# A helical minibinder against an FCP1 homology domain

The starting design was a 74-residue helical minibinder set against a largely loop-built surface of an FCP1 homology domain-containing protein from Ignavibacteriota.

The target sequence, which may be one domain of that protein: MKILLDIDDTALITKDRGKTWSEHPLLRALINQYDVVLYSGNPEIAKYHKEWKTKGYIPKGSDYLPKAEVLIDNDSDLWKETVEVKKCYKSIDSFLKSTRKQK

The starting binder: MKEEKIKKEEYIKENEKVIEKIKKVMIKRGRSIEKLIKQENIEKEFAEKGNVSLRLLRVYLKYLQRLLKRIEND

Structure prediction before any mutation:
């Protein structure tokens, strides 16, 4: 299963309005279980791709129309127009809950 | 042709206006705008090449407006 994953407010979370950022607690589990490709406007996207060893990365703003099964993005209601996906989730948590519920 | 180019230019101008509003709010609250400046430069490069789609410009404008609202409600 291929997943497009946003960075800001999705893979990285903040409790202080963007002053500090931490990895979502389930980020590494998600990347280890699924084919994760970063899809983000974060200018450090290439650095996170390398650090997290994702399958790839696609900057938001490119002409490329990404295809996957799932988009995980806190603003997925907006960004679903720029991708071809079967389903959207606003968080890693909601996606993983959906996989447990089906089993 | 000319209508699509004019419409793209209108979206680019509107995106720039919203970005400037976001910068002002962040500066007023003592927050760094370095990331926003980097993103703005990337968008300028895409706009100058003339290959950015109307769909992408529209989605990005909506995103910027949402971001501004979140920051203002802070």
């Amino acid at each position: 299963m291929k997943i497009l994953l946003d960075i800001d407010d999705t893979a990285l979370i903040t409790k202080d309005r963007g002053k500090t950022w931490s990895e979502h607690p389930l980020l590494r589990a998600l990347i280890n279980q699924y084919d994760v490709v970063l899809y983000s406007g974060n200018p450090e996207i290439a650095k996170y791709h390398k650090e997290w060893k994702t399958k790839g990365y696609i900057p938001k703003g490119s002409d490329y129309l990404p295809k996957a099964e799932v988009l995980i993005d806190n603003d997925s209601d907006l960004w679903k127009e720029t991708v071809e996906v079967k389903k959207c989730y606003k968080s890693i948590d909601s996606f993983l809950k959906s996989t447990r519920k089906q089993k | 042709m000319k209508e699509e180019k004019i419409k793209k230019e209108e979206y680019i101008k509107e995106n720039e206006k919203v970005i400037e509003k976001i910068k002002k709010v962040m500066i007023k609250r003592g927050r760094s705008i370095e990331k926003l400046i980097k993103q703005e430069n990337i968008e300028k490069e895409f706009a100058e090449k003339g290959n950015v789609s109307l769909r992408l410009l529209r989605v990005y404008l909506k995103y910027l407006q949402r971001l501004l609202k979140r920051i203002e409600n802070d």

All structures and binding outcomes described here came from computation, and none was measured.

The binder's third helix lay along target residues D75 to T82. Binder V59, Y60, K62 and Y63 covered the hydrophobic patch around target L78 and W79, while binder R58, R66 and R70 paired with the acids around it, D75, D77 and E81. The second helix ran past target G41, P43 and G61. Off to one side, binder R31 and the C-terminal D74 both met target R17.

Each trial mutated the incumbent, meaning the highest-ranked design up to that point.

## Around the target's R17 loop

In trial 1, R31Y made predicted binding far stronger. The arginine, in the loop after the binder's first helix, had rested against target R17 and hydrogen-bonded to its backbone. The tyrosine still lay against R17, and the backbones of binder R29 and S32 now formed hydrogen bonds with that residue. Binder Y60 came away from target W79, and binder D74 lost its packing on R17 but kept the salt bridge. A plausible reason for the gain was the removal of a positive charge pressed against another. R31Y was carried forward.

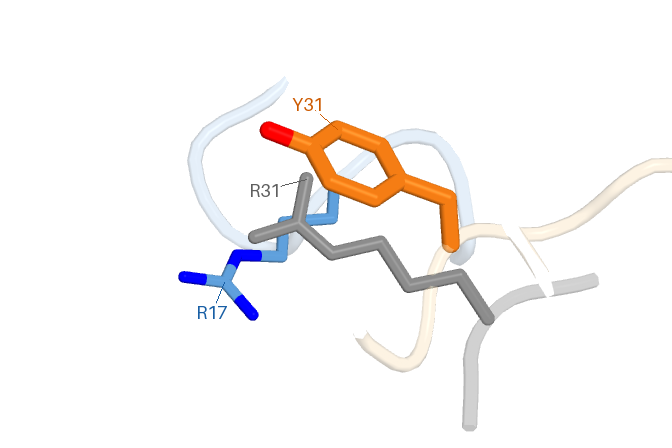
R31Y beside target R17, with the old binder laid onto the new pose, the old side chain in gray, the new one in orange and the target in blue. Here and below, any dashes link polar atoms that lie close in one sampled model; the description keeps to bonds found in a majority of the models.

Trial 2, D74W, ranked far lower than the incumbent. The aspartate at the binder's C-terminus had formed a salt bridge with target R17, which tryptophan cannot do. The model could not place this variant reliably, so there were no new contacts to explain why the penalty was so large.

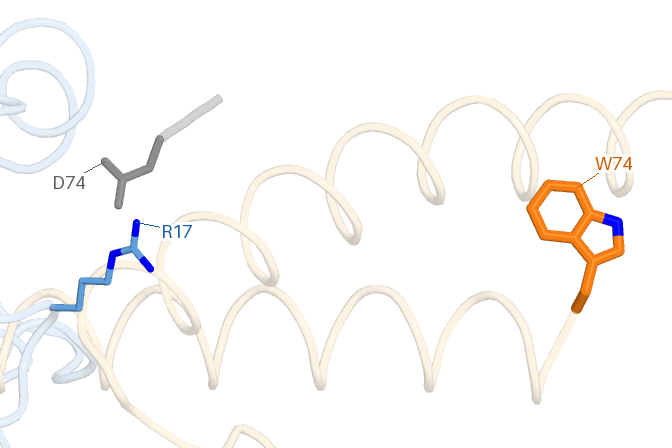
D74W and target R17, with the variant laid onto the earlier design's pose.

Trial 3 combined R29D with K62H, and the result was far less likely to bind, by the model. Binder R29, in the first helix, had bonded to target R17 through its backbone. Binder K62, in the third, had lain across target L78 and paired with E81. Again no dependable pose emerged. Both mutations made the binder less positive, and histidine would be a short, mostly neutral partner for E81, but neither could be blamed separately.

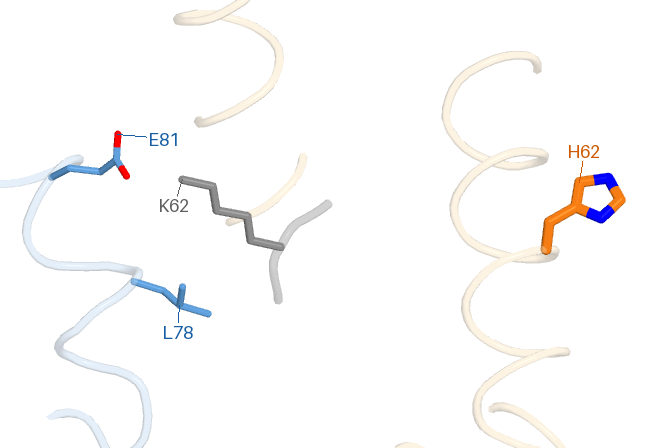
K62H with target L78 and E81, the variant superimposed on the earlier design's pose.

## Along the third helix and beside it

Predicted affinity decreased with R66K in trial 4. This third-helix arginine had bridged to target D75 and D77 while leaning on L78, and the lysine kept the same partners, so the contacts did not account for the drop. Perhaps the broad guanidinium group spanned the neighboring carboxylates better than an amine could. The arginine stayed.

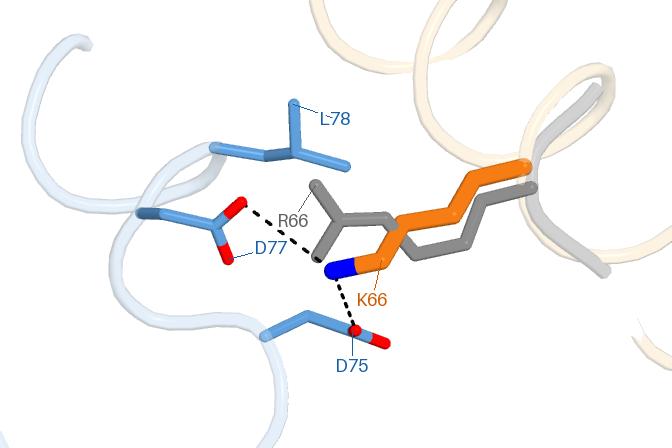
R66K among target D75, D77 and L78.

Trial 5 introduced L56H, which ranked higher. Leucine, near the start of the third helix, had touched only target G61. Histidine fitted against target K60, G61 and W79 and hydrogen-bonded to the G61 backbone, while binder R55 picked up contact with target T82. A flat, polar ring probably suited a spot where exposed loop backbone met an aromatic side chain. The incumbent now carried R31Y and L56H.

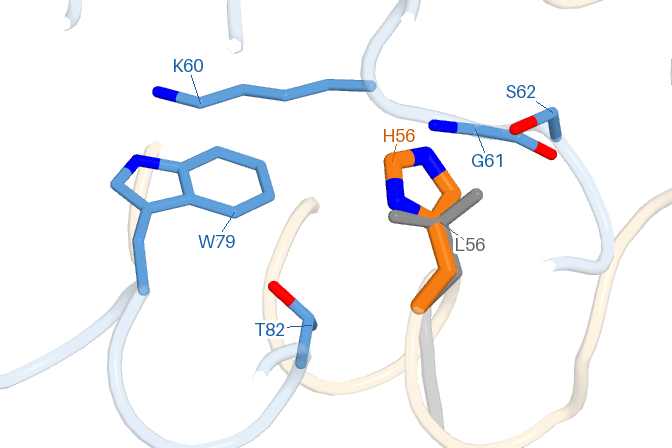
L56H with target K60, G61, S62, W79 and T82.

With R29K, in trial 6, predicted binding was essentially unchanged. This first-helix residue reached target R17 through its own backbone, a hydrogen bond that lysine made as well. The mutation also ended a close approach between the positive charges of binder R29 and target R17, but that relief brought no evident benefit, and the incumbent stood.

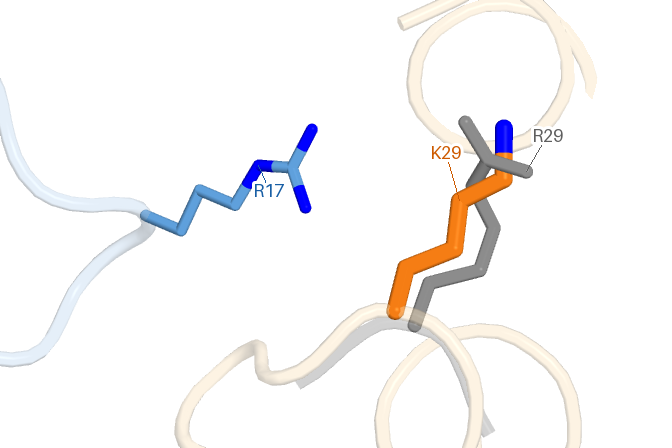
R29K next to target R17.

Trial 7 paired R55N with K62R and ranked about level with the incumbent. In the third helix, binder R55 had rested on target E81 and T82, and the shorter asparagine hydrogen-bonded to the E81 backbone instead. Arginine at binder position 62 did what lysine had done, covering target L78 and pairing with E81. Either long, basic side chain seemed able to do that job. Neither mutation was kept.

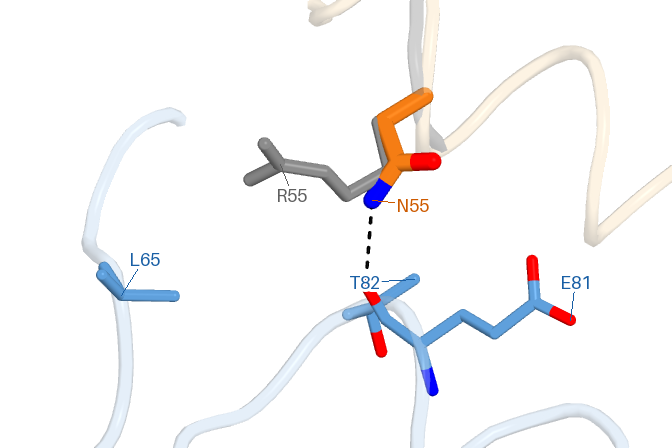
R55N near target L65, E81 and T82.

## The second helix and the loop after it

N51L, in trial 8, left predicted affinity about where it was. The asparagine, in the loop between the binder's second and third helices, had shared a backbone-to-backbone hydrogen bond with target D63. The leucine only grazed target G61, S62 and D63. That hydrogen bond apparently mattered little, and the hydrophobic side chain found little to cover. N51 was retained.

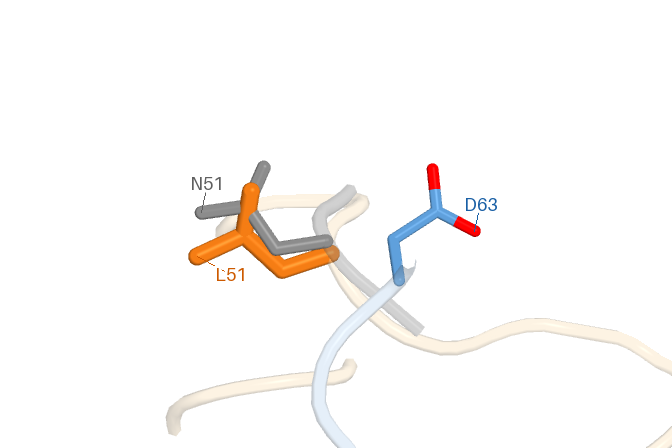
N51L beside target D63.

Trial 9 tested K35R, and the variant was about as likely to bind as the incumbent, by the model. The second-helix lysine had formed a salt bridge with target D8 and lain against D8, W21 and P43. Arginine preserved all of this except the P43 contact, and binder S32 gained a contact with target G18. The exchange looked even, and it was not adopted.

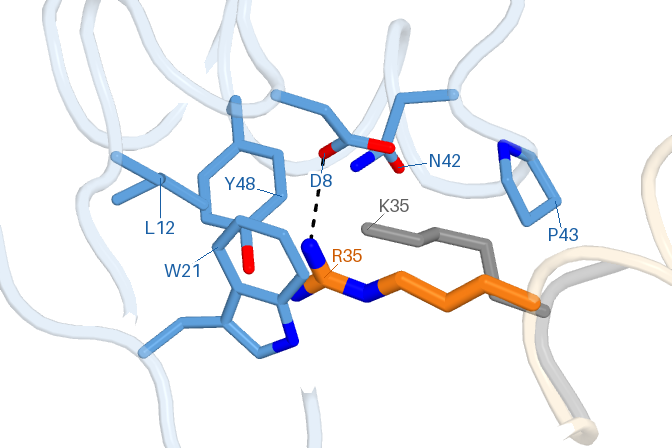
K35R with target D8, L12, W21, N42, P43 and Y48.

## The binder's C-terminus

In trial 10, D74E weakened predicted binding. The aspartate had held a salt bridge with target R17, whereas the glutamate made no consistent contact with the target. Binder R29 also no longer crowded the charge of R17, which did not make up the difference. Negative charge alone was evidently insufficient here. The longer, more flexible side chain may have been harder to hold in place at the end of the chain.

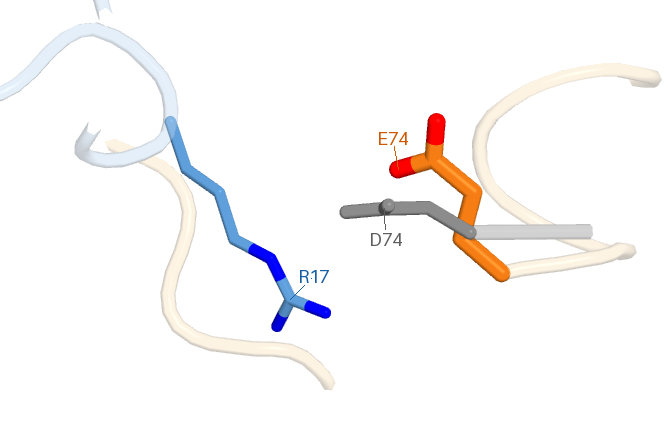
D74E and target R17.

Trial 11, R55K together with D74L, ranked lower. Lysine at binder position 55 only brushed target E81, where arginine had covered E81 and T82. Leucine at the terminus lay against target R17 but could not pair with its charge. The backbone hydrogen bond from binder S32 to R17 was lost too, as was the packing of binder K35 on target D8 and the like-charge approach of binder R29 to R17. Losing the polar link at position 74 would fit trial 10, although R55K might have contributed.

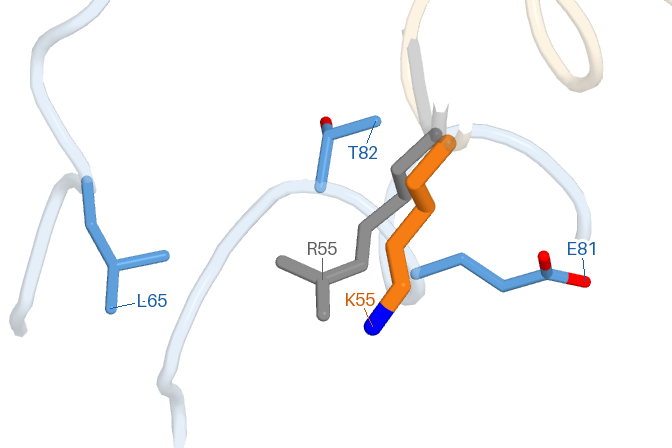
R55K near target L65, E81 and T82.

When trial 12 combined I42V with D74E, predicted affinity decreased. Binder I42, in the second helix, had sat on target P43. The smaller valine hardly reached the proline, and binder K35 lost its contact there as well. The glutamate only skimmed target R17 and made no salt bridge. Since D74E had been unfavorable alone, the trial did not show whether I42V carried a cost of its own.

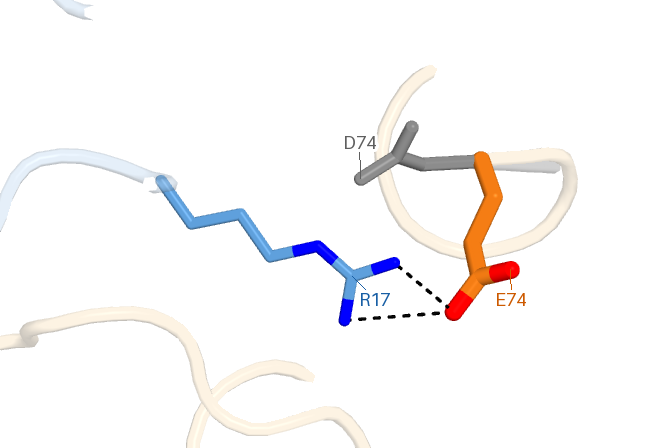
D74E from the double mutant, beside target R17.

## Across the target's G41, R17 and G61 loops

Trial 13 brought Q39V and V52I, and predicted binding was far weaker. Binder Q39, in the second helix, had hydrogen-bonded to the backbone of target G41 and fitted against G41 and P43. Valine, short and without a polar group, scarcely met either. In the binder's loop, isoleucine at position 52 settled on target G61, which the valine there had only grazed.

Other contacts shifted too. Binder K35 lost its packing on target D8 and P43, while binder S32, Y60 and Y63 gained contacts with target G18, W79 and D75, respectively. The loss of the glutamine's contacts was the more obvious suspect, especially as valine is also a poorer helix former, but the mutations were never tested apart.

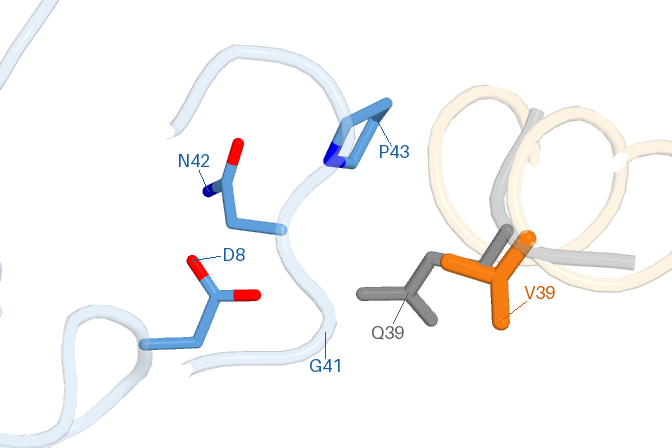
Q39V with target D8, G41, N42 and P43.

M1S and Y31D, in trial 14, made no appreciable difference to the ranking. Binder residue 1 had no stable contact with the target in either form. Aspartate at position 31 made only glancing contact with target R17, and the backbone hydrogen bonds from binder R29 and S32 disappeared, with R29 now resting against R17 instead. Binder K35 also lost its packing on target D8.

This helped to interpret trial 1. The aromatic ring and those hydrogen bonds could go without a clear penalty, so the earlier gain probably owed more to removing arginine than to anything unique to tyrosine, though the aspartate's negative charge may have offered some compensation. The incumbent kept M1 and Y31.

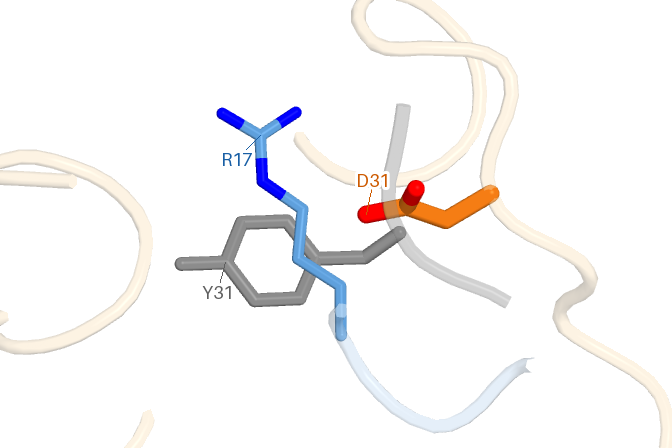
Y31D beside target R17.

Trial 15 changed the second helix with I42Y and F46R, and predicted affinity increased. The tyrosine covered target G41 as well as P43, where isoleucine had met only the proline. Binder F46 had lain on target P59, G61 and S62, and the arginine exchanged that packing for a hydrogen bond to the backbone of target K60. Nearby, binder S53 gained hydrogen bonds to the target G61 backbone through both its main chain and its side chain. Binder S32 met target G18, while binder K35 and K38 came off target P43 and K35 lost its packing on D8.

The target's K60–G61 loop seemed to favor partners for its exposed backbone, as it had with L56H, although the broader reach of the tyrosine could also explain the gain. Both mutations joined R31Y and L56H in the incumbent.

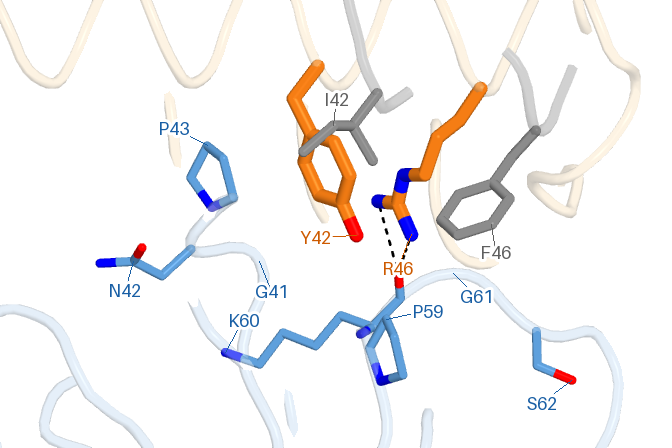
F46R and I42Y with target G41, N42, P43, P59, K60, G61 and S62.

## From the C-terminus to the W79 patch

In trial 16, D74Y left predicted binding about the same. The salt bridge to target R17 was lost, but the backbone of the new tyrosine hydrogen-bonded to R17, and binder R55 gained a salt bridge with target D63. Neither bulk nor loss of charge was therefore always costly at this position. Keeping some polar link to R17 may have been what mattered, although this trial used a different incumbent from the earlier ones at position 74. The aspartate was retained.

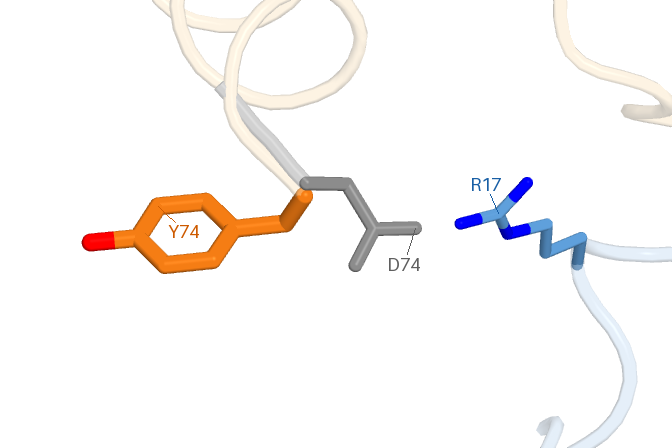
D74Y next to target R17.

Trial 17, V59L, ranked alongside the incumbent. In the third helix, valine had contacted target L78, W79, E81 and T82, and leucine kept all but T82. Binder Q39 regained a hydrogen bond to the target G41 backbone as binder Y42 left that residue. Binder S53 touched target S62 and traded packing on D63 for a hydrogen bond, and binder R55 came off target L65. The patch appeared to accept either aliphatic side chain, and V59 stayed.

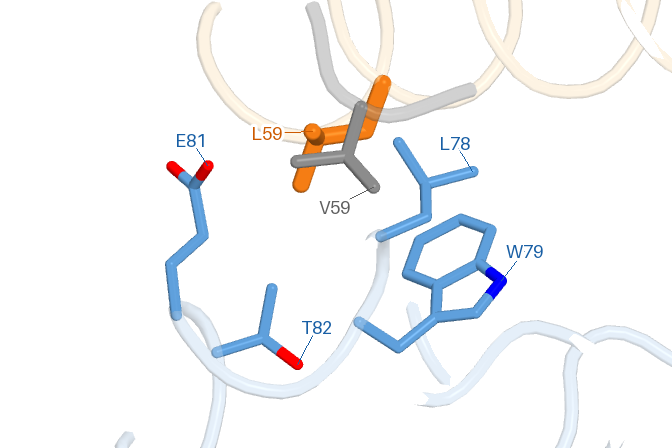
V59L against target L78, W79, E81 and T82.

## The interface as a whole

The best design was the one from trial 15, carrying R31Y, I42Y, F46R and L56H. It ranked far higher than the start, and its interface was predicted with confidence.

Its sequence: MKEEKIKKEEYIKENEKVIEKIKKVMIKRGYSIEKLIKQENYEKERAEKGNVSLRHLRVYLKYLQRLLKRIEND

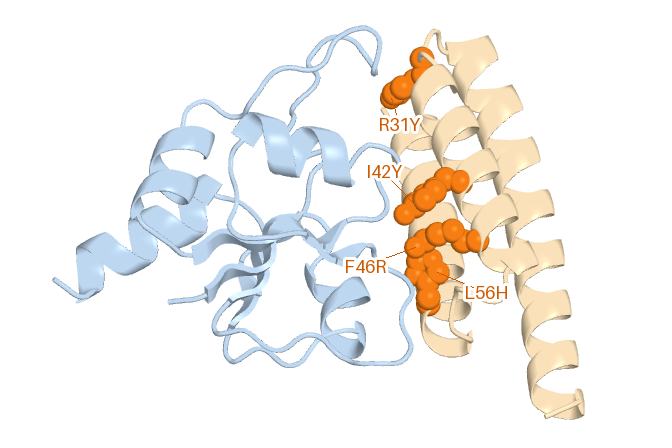
The whole final complex, with the target in pale blue, the binder in pale orange and the side chains changed by R31Y, I42Y, F46R and L56H as orange spheres.

The predictions favored a helix that covered target L78 and W79 with hydrophobic side chains, here valine or leucine at binder position 59 and tyrosine at 63. Around them, long basic residues at binder positions 58, 62, 66 and 70 met target D75, D77 and E81, with arginine preferred to lysine at 66. Either lysine or arginine at binder position 35 served for target D8.

Against the target's G41 and G61 loops, the model favored a mixture of rings and hydrogen-bonding groups: histidine at binder position 56, and tyrosine at 42 together with arginine at 46, supported by S53. Beside target R17, it favored a residue without positive charge at binder position 31 and a polar link from position 74, which aspartate supplied through its side chain and tyrosine through its backbone.

The choices to avoid, by these predictions, were arginine at binder position 31, lysine at 66, and glutamate or tryptophan at 74. The same held for the pairs R29D with K62H, Q39V with V52I, and R55K with D74L, each of which replaced a side chain that had made a salt bridge or hydrogen bond to the target.